# Nanobody replacements against an anti-sigma factor antagonist

The target is an anti-sigma factor antagonist from Succinivibrionaceae.

Target sequence: MQVTTSKLENKTLFAIDGRIDATTAPQLENTMLGKTQEASEAVLVDFSNVEYISSAGLRTMLKLAKLCNSKKLALRLFGLKPNVLEVFKVSGFSGIIKINADLNEALSSL

Starting nanobody, numbered sequentially along the chain: QVQLQESGGGLVQPGGSLRLSCAASGTDSSFNSLGWYRQAPGKERELVASIYPPRVGAYAESVEGRFTISRDNVKNTLYLQMNSLKPEDTAMYYCRDRKDGSWGQGTQVTVSS

Predicted starting complex, target first:
């Protein structure tokens, strides 16, 4: 699992590659929560190369959502593959975290 | 599977500029998931820039404001314009298709006086 951080104007973009499970979620959490402390306007998360997400990964996303809410930052996930999107839907997280099809839709929703 | 060929690297003085090119071809030659990465000696590969449709660029903090990613859909070519180059930009530069995990062979950029 790899996570990269980049800037899109005043927004922070995380791109995640691979599997988000109990062994990889701690690294992902440290990176995203740490960088989000310095973020402004919005945090965008590119899921297009995420193959799998576990309950540990869902908890990590919830922590990110809580941090963004406390800092009044918008949070948008995008590009979720069907199997990963289904996990969010079945778990009820799609009602808590805004998910868009692609970056353009995410940006338009801000 | 996409085939990737980088070019445009070389030796340049600090403050100089280079433009890298990545020609893409193959059965899956879509540019929807291309980006530039670099690997300096003794370091891991790192993202330099990504391009999202239609032409939205995102940049590593270390290069923001100095580098510009762009694409030419007619030529199926991805570009990285690198301005105000610094010695710490010295690295092997790669283009990558994130969708199928393909890497090019790389092009060396050396910034030295």
């Amino acid at each position: 699992m790899q996570v990269t951080t980049s800037k899109l104007e005043n927004k922070t973009l995380f791109a995640i590659d691979g599997r988000i499970d109990a062994t990889t979620a701690p690294q992902l959490e440290n990176t995203m929560l740490g960088k989000t402390q310095e973020a402004s306007e919005a945090v965008l998360v590119d899921f297009s190369n995420v193959e799998y997400i576990s309950s540990a990964g869902l908890r990590t996303m919830l922590k990110l959502a809580k941090l963004c809410n406390s800092k009044k930052l918008a949070l948008r996930l995008f590009g979720l593959k069907p199997n990963v999107l289904e996990v969010f839907k079945v778990s009820g997280f799609s009602g808590i975290i805004k998910i868009n099809a692609d970056l353009n839709e995410a940006l338009s929703s801000l | 599977q996409v085939q990737l060929q980088e070019s445009g690297g070389g030796l340049v003085q600090p403050g100089g500029s280079l433009r890298l090119s990545c020609a893409a071809s193959g059965t899956d030659s879509s540019f929807n998931s291309l980006g530039w990465y670099r690997q300096a000696p003794g370091k891991e590969r790192e993202l330099v820039a990504s391009i999202y449709p239609p032409r939205v660029g995102a940049y590593a903090e270390s290069v923001e404001g100095r580098f510009t990613i762009s694409r030419d859909n007619v030529k199926n070519t991805l570009y990285l314009q690198m301005n105000s180059l610094k010695p710490e930009d010295t690295a092997m530069y790669y283009c990558r298709d994130r969708k199928d995990g393909s890497w090019g062979q790389g092009t060396q950029v050396t910034v030295s006086s």

All structures and binding effects here are predictions from computer-modelled interfaces, not measurements.

## Trial 1: Y52R, Y59D, K99Y

Problem: How do Y52R, Y59D and K99Y change the starting binder's predicted affinity?

Solution: They probably lower it greatly, and no reliable complex emerges. Originally, CDR2's Y52 lies against target L13, F78 and L103 and hydrogen-bonds to D46. Binder Y59 bonds backbone to backbone with target K7, while K99 grazes N49. Arginine may suit Y52's largely hydrophobic site poorly, but the effects cannot be separated. The starting design remains the template, meaning the best design so far.

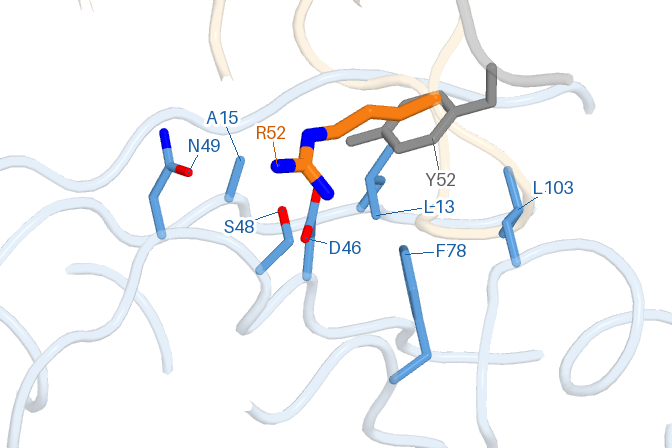
Y52R overlaid on the earlier pose near target L13, D46, F78 and L103, with the old side chain gray, the new orange and target residues blue. Throughout, dashed lines are the polar contacts of just the one model drawn; the text counts only contacts that most of the models share.

## Trial 2: L34M

Problem: Identify the predicted impact of L34M on binding strength.

Solution: Binding is expected to weaken. Neither residue at this CDR1 position steadily touches the target, so the effect is presumably indirect. Binder Y59 shifts its backbone bond from target K7 to S6, and R98 stops resting against N49, although new hydrogen bonds reach target D17 and Q2.

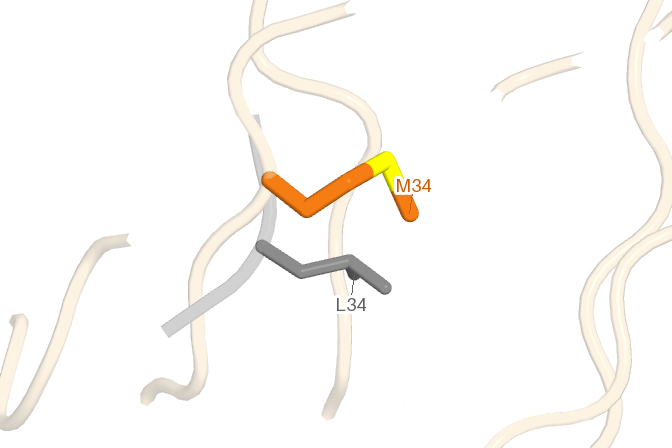
L34M, with no target residue close enough to draw.

## Trial 3: V56I

Problem: Relative to the template, would V56I be expected to raise or lower binding?

Solution: Raise it, most likely. In CDR2, V56 touches target L8 and L103. Isoleucine keeps these and reaches N104 and L107 on the target helix, while binder P54 settles against N104. The extra carbon plausibly fills this leucine-rich patch better. V56I joins the template.

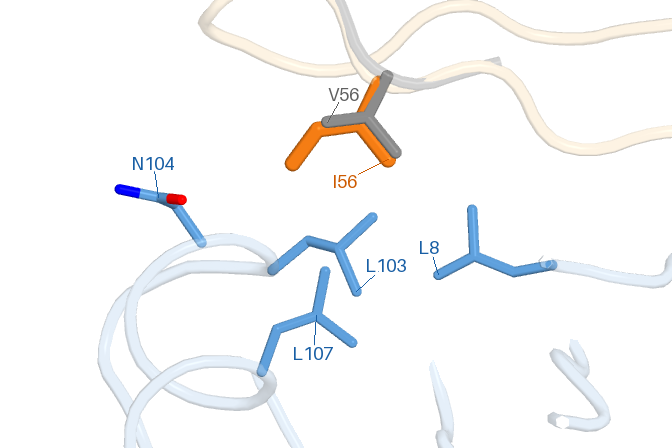
V56I beside target L8, L103, N104 and L107.

## Trial 4: Y52W, I56T, R98L

Problem: Do Y52W, I56T and R98L reduce the binder's predicted hold?

Solution: Yes, sharply, and the modelled placement becomes uncertain. Tryptophan may crowd Y52's site, threonine brings polarity to the target's leucines, and leucine cannot reproduce the salt bridges from CDR3's R98 to target D17 and D46. Any of these could contribute.

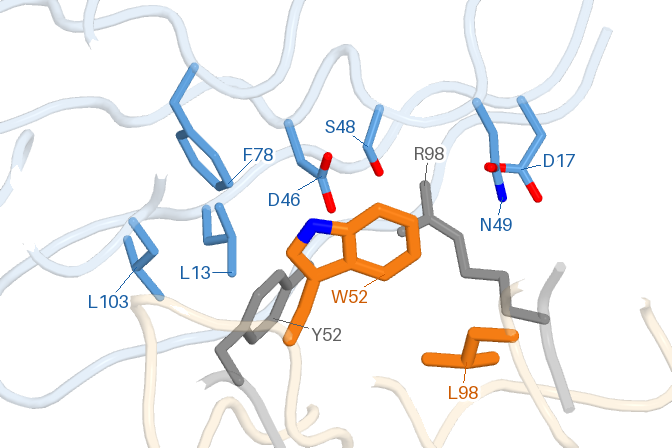
Y52W and R98L overlaid on the earlier pose near target L13, D17, D46 and F78.

## Trial 5: Y52F

Problem: Say whether Y52F is predicted to hurt or help binding.

Solution: It hurts, in the model. Phenylalanine preserves the contacts with target L13, F78 and L103 but lacks the hydroxyl that bonds to D46. Binder P54 also leaves target N104. The ring apparently does only part of tyrosine's job.

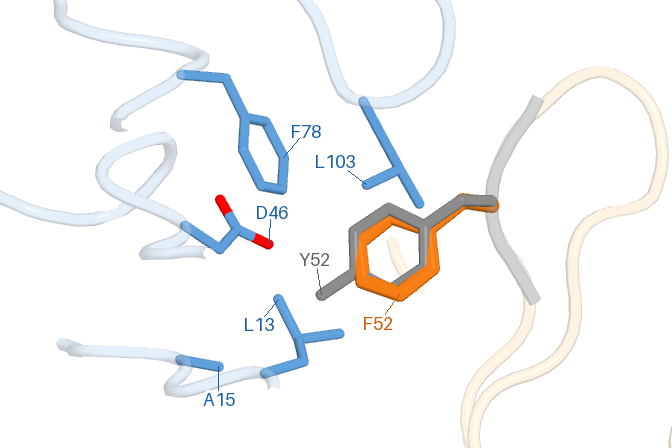
Y52F among target L13, D46, F78 and L103.

## Trial 6: I56T, Y59F, R98Y

Problem: How do I56T, Y59F and R98Y change predicted affinity?

Solution: They probably lower it steeply, leaving no dependable binding arrangement. The binder gives up hydrophobic bulk at 56 and the charge facing target D17 and D46. Y59 bonds through its backbone, which phenylalanine retains, so the other replacements are likelier causes, though none is isolated.

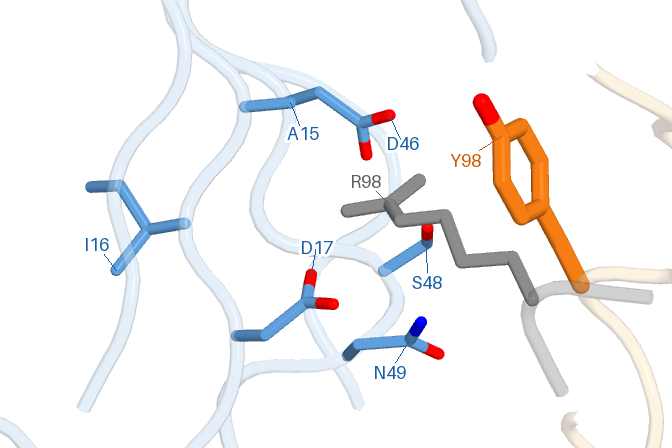
R98Y overlaid on the earlier pose near target D17, D46 and N49.

## Trial 7: Y52R

Problem: Identify the predicted impact of Y52R alone on binding strength.

Solution: Modelled binding strength falls drastically, and the binder cannot be placed reliably. Arginine could in principle pair with target D46, but it probably cannot replace a flat ring against L13, F78 and L103. This replacement alone could account for trial 1.

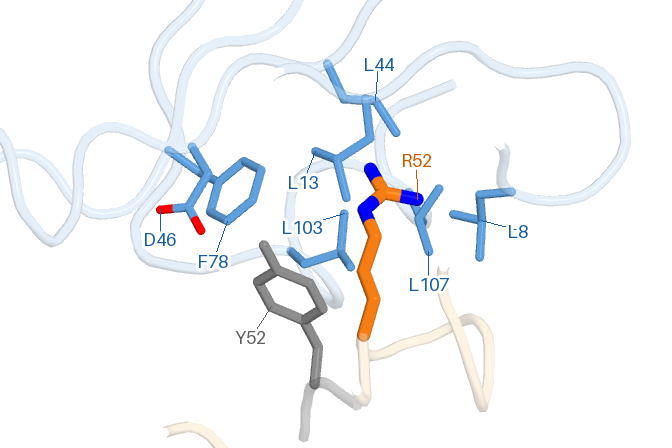
Y52R overlaid on the earlier pose near target L13, D46, F78 and L103.

## Trial 8: Y52V

Problem: Would Y52V be expected to raise or lower binding relative to the template?

Solution: Lower it greatly, most likely, with no trustworthy complex. Valine is hydrophobic but probably too short to span target L13, F78 and L103, and its side chain cannot hydrogen-bond to D46.

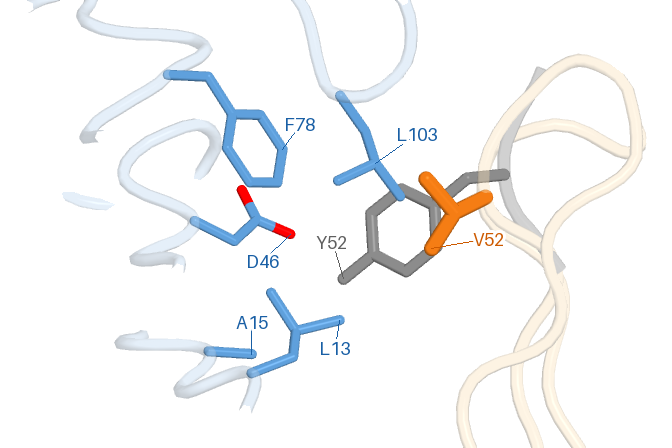
Y52V overlaid on the earlier pose near target L13, D46, F78 and L103.

## Trial 9: P54L

Problem: Does P54L loosen the binder's predicted grip?

Solution: Yes, the modelled grip is much weaker. Leucine touches target N104 as proline does, but binder I56 loses N104 and L107. Proline restricts backbone rotation, so it may hold CDR2 in a useful shape.

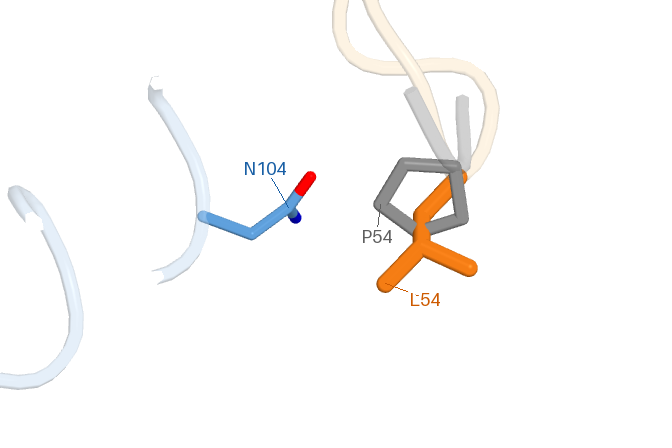
P54L beside target N104.

## Trial 10: P54H

Problem: Say whether P54H should hurt or help binding.

Solution: It is predicted to hurt. Histidine stays against target N104 and adds a hydrogen bond to it, while binder I56 loses that contact. The new bond apparently does not repay the loss of proline.

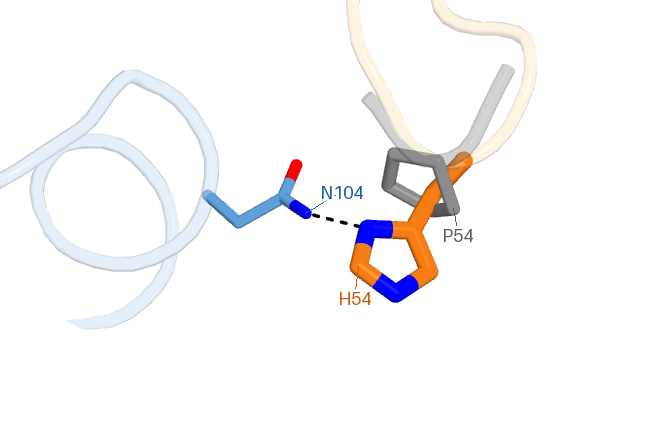
P54H beside target N104.

## Trial 11: K99T

Problem: How does K99T change predicted affinity?

Solution: It probably raises it. In CDR3, lysine only brushes target N49, and threonine makes no steady contact. Binder framework residue Y37 now touches and hydrogen-bonds to target D17, and P53's backbone bonds to N104. Meanwhile binder P54 and I56 ease away from N104, and I56 from L107. The gain may reflect a reseated binder, though these mixed changes do not settle it. K99T joins the template.

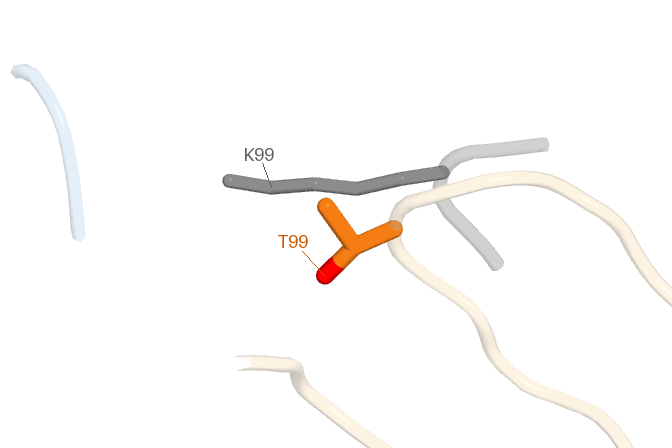
K99T with the old binder overlaid on the new pose and no target residue close enough to draw.

## Trial 12: P53H

Problem: Identify the predicted impact of P53H on binding strength.

Solution: Computed binding strength drops sharply. This CDR2 position keeps its backbone bond to target N104. Binder Y37 no longer rests against target D17, and R45 gains a backbone bond to Q2. These shifts hardly explain so large a loss, but proline's rigidity may matter here too.

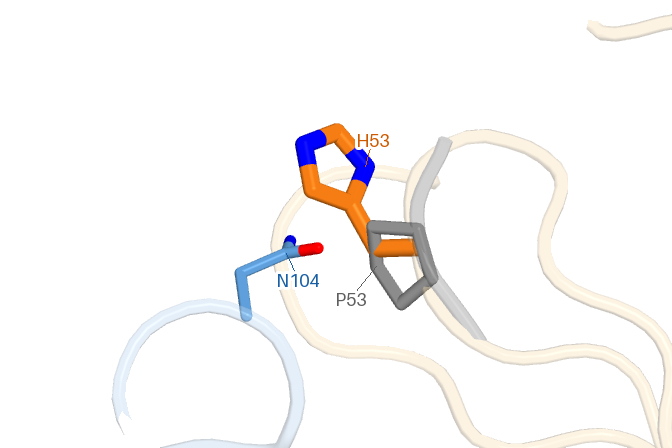
P53H beside target N104.

## Trial 13: G57I, Y59F, R98Y

Problem: Would G57I, Y59F and R98Y be expected to raise or lower binding?

Solution: Lower it substantially, most likely, with no convincing bound arrangement. In the template, G57 skims target L8, Y59's backbone bonds to S6, and R98 pairs with D46. Losing that charge is a plausible cause, but isoleucine could also strain CDR2.

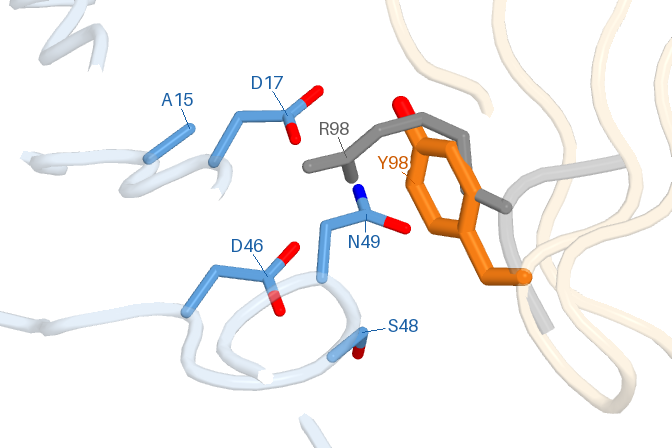
R98Y near target D17, D46 and N49.

## Trial 14: G57P, A58T, D100L

Problem: Do G57P, A58T and D100L reduce the binder's predicted hold?

Solution: No, the modelled hold becomes firmer. Alanine at 58 only grazes target S6 and L13, whereas threonine sits against L13. Position 57 still skims target L8, and CDR3 position 100 makes no steady contact either way. Better packing, a stiffer CDR2 or the removed negative charge could each help. All three replacements join the template.

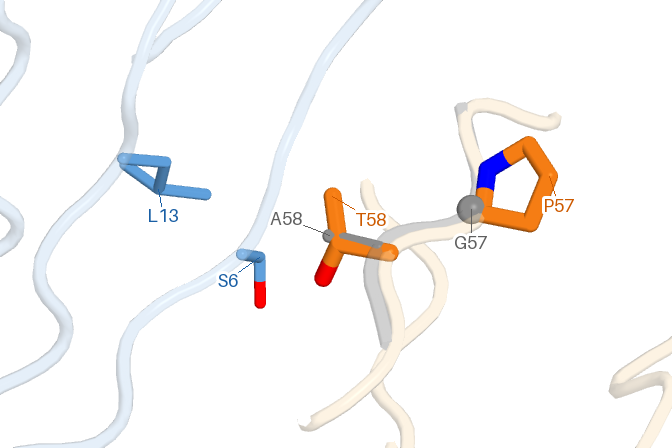
A58T and G57P near target S6 and L13.

## Trial 15: D28T

Problem: Say whether D28T is predicted to hurt or help binding.

Solution: Neither, to any clear degree. This CDR1 position has no steady target contact before or after, so its charge seems unimportant. The template keeps D28.

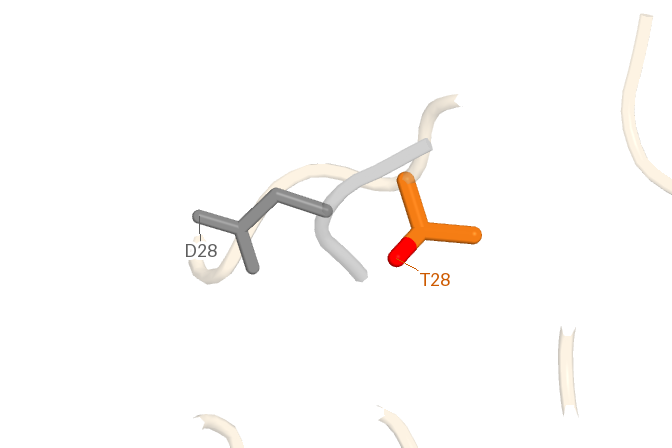
D28T, with no target residue close enough to draw.

## Trial 16: S29V

Problem: How does S29V change predicted affinity?

Solution: It probably leaves it about the same. Neither serine nor valine engages the target from this CDR1 position, so the added hydrophobic surface apparently goes unused. The template keeps S29.

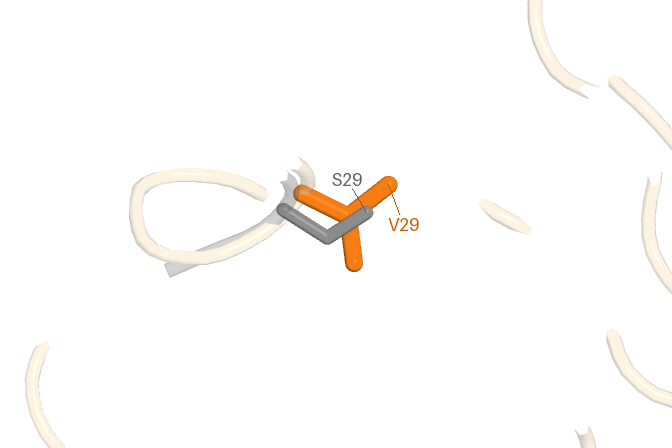
S29V, with no target residue close enough to draw.

## Trial 17: P54T

Problem: Identify the predicted impact of P54T on binding strength.

Solution: Binding is expected to weaken greatly. Proline's light touch on target N104 disappears, along with binder P53's backbone bond to N104 and the contacts of binder Y52 and T58 with L13. Losses along CDR2 suggest that proline supports the whole loop.

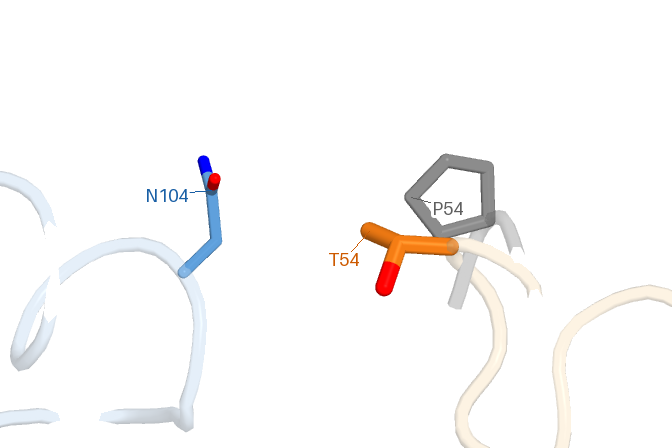
P54T near target N104.

## Trial 18: S29V, S33T, P54T

Problem: Would S29V, S33T and P54T be expected to raise or lower binding?

Solution: Lower it, most likely, though less than P54T alone. Position 54 still brushes target N104, but the neighboring CDR2 contacts with L13 and N104 vanish as before. Binder R98 gains a hydrogen bond to target N49. The CDR1 replacements make no steady contact, so any cushioning is presumably indirect.

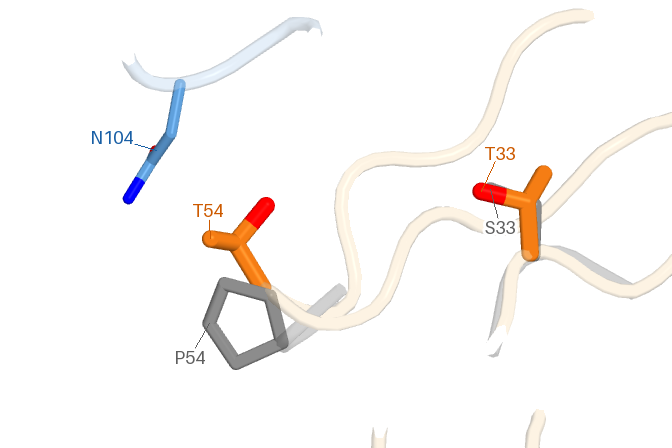
P54T and S33T, with target N104 drawn.

## Trial 19: P54A

Problem: Does P54A loosen the binder's predicted grip?

Solution: Yes, the modelled grip weakens. Alanine grazes target N104 as proline does, yet binder P53 loses its bond to N104 and T58 leaves L13. Small, large and polar substitutes all fall short, which points to proline's backbone constraint.

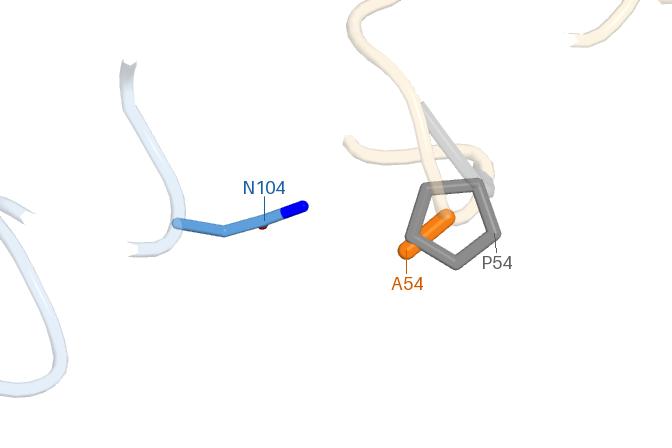
P54A near target N104.

## The resulting design

The best design comes from trial 14 and carries V56I, G57P, A58T, K99T and D100L. Its interface is modelled with confidence, and it is predicted to bind far better than the starting nanobody.

Final sequence: QVQLQESGGGLVQPGGSLRLSCAASGTDSSFNSLGWYRQAPGKERELVASIYPPRIPTYAESVEGRFTISRDNVKNTLYLQMNSLKPEDTAMYYCRDRTLGSWGQGTQVTVSS

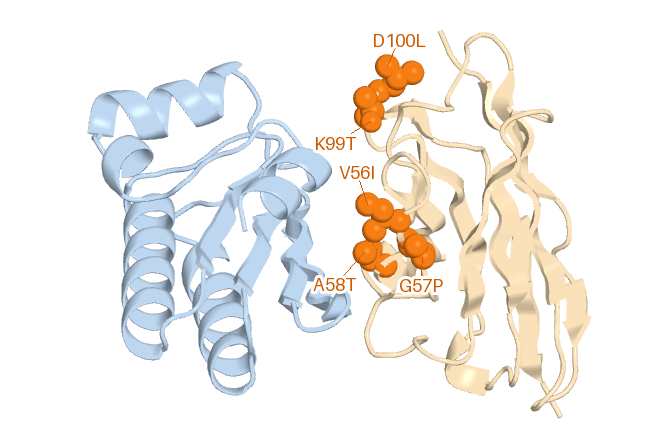
The final complex, with the target pale blue, the binder pale orange and side chains differing from the start as orange spheres.

## What this target wants from a binder

The predictions favor tyrosine at binder position 52, with its ring against target L13, F78 and L103 and its hydroxyl at D46. They prefer isoleucine to valine at 56, beside target L8 and L103, and proline at 53 and 54, probably to shape CDR2. They also favor threonine over lysine at 99, and P57, T58 and L100 as a group.

Binder R96 and R98 supply positive charge opposite target D17 and D46. Keeping both looks prudent, although R96 is never replaced and R98 only in combinations. Other modelled contacts, not tested individually, join binder Y37 to target D17, L47 to T4, Y59's backbone to S6, and E61 to T5 and K35.

The predictions argue against removing Y52's ring or hydroxyl, replacing P53 or P54, or putting methionine at 34. The replacements tried at CDR1 positions 28 and 29 offer no expected gain.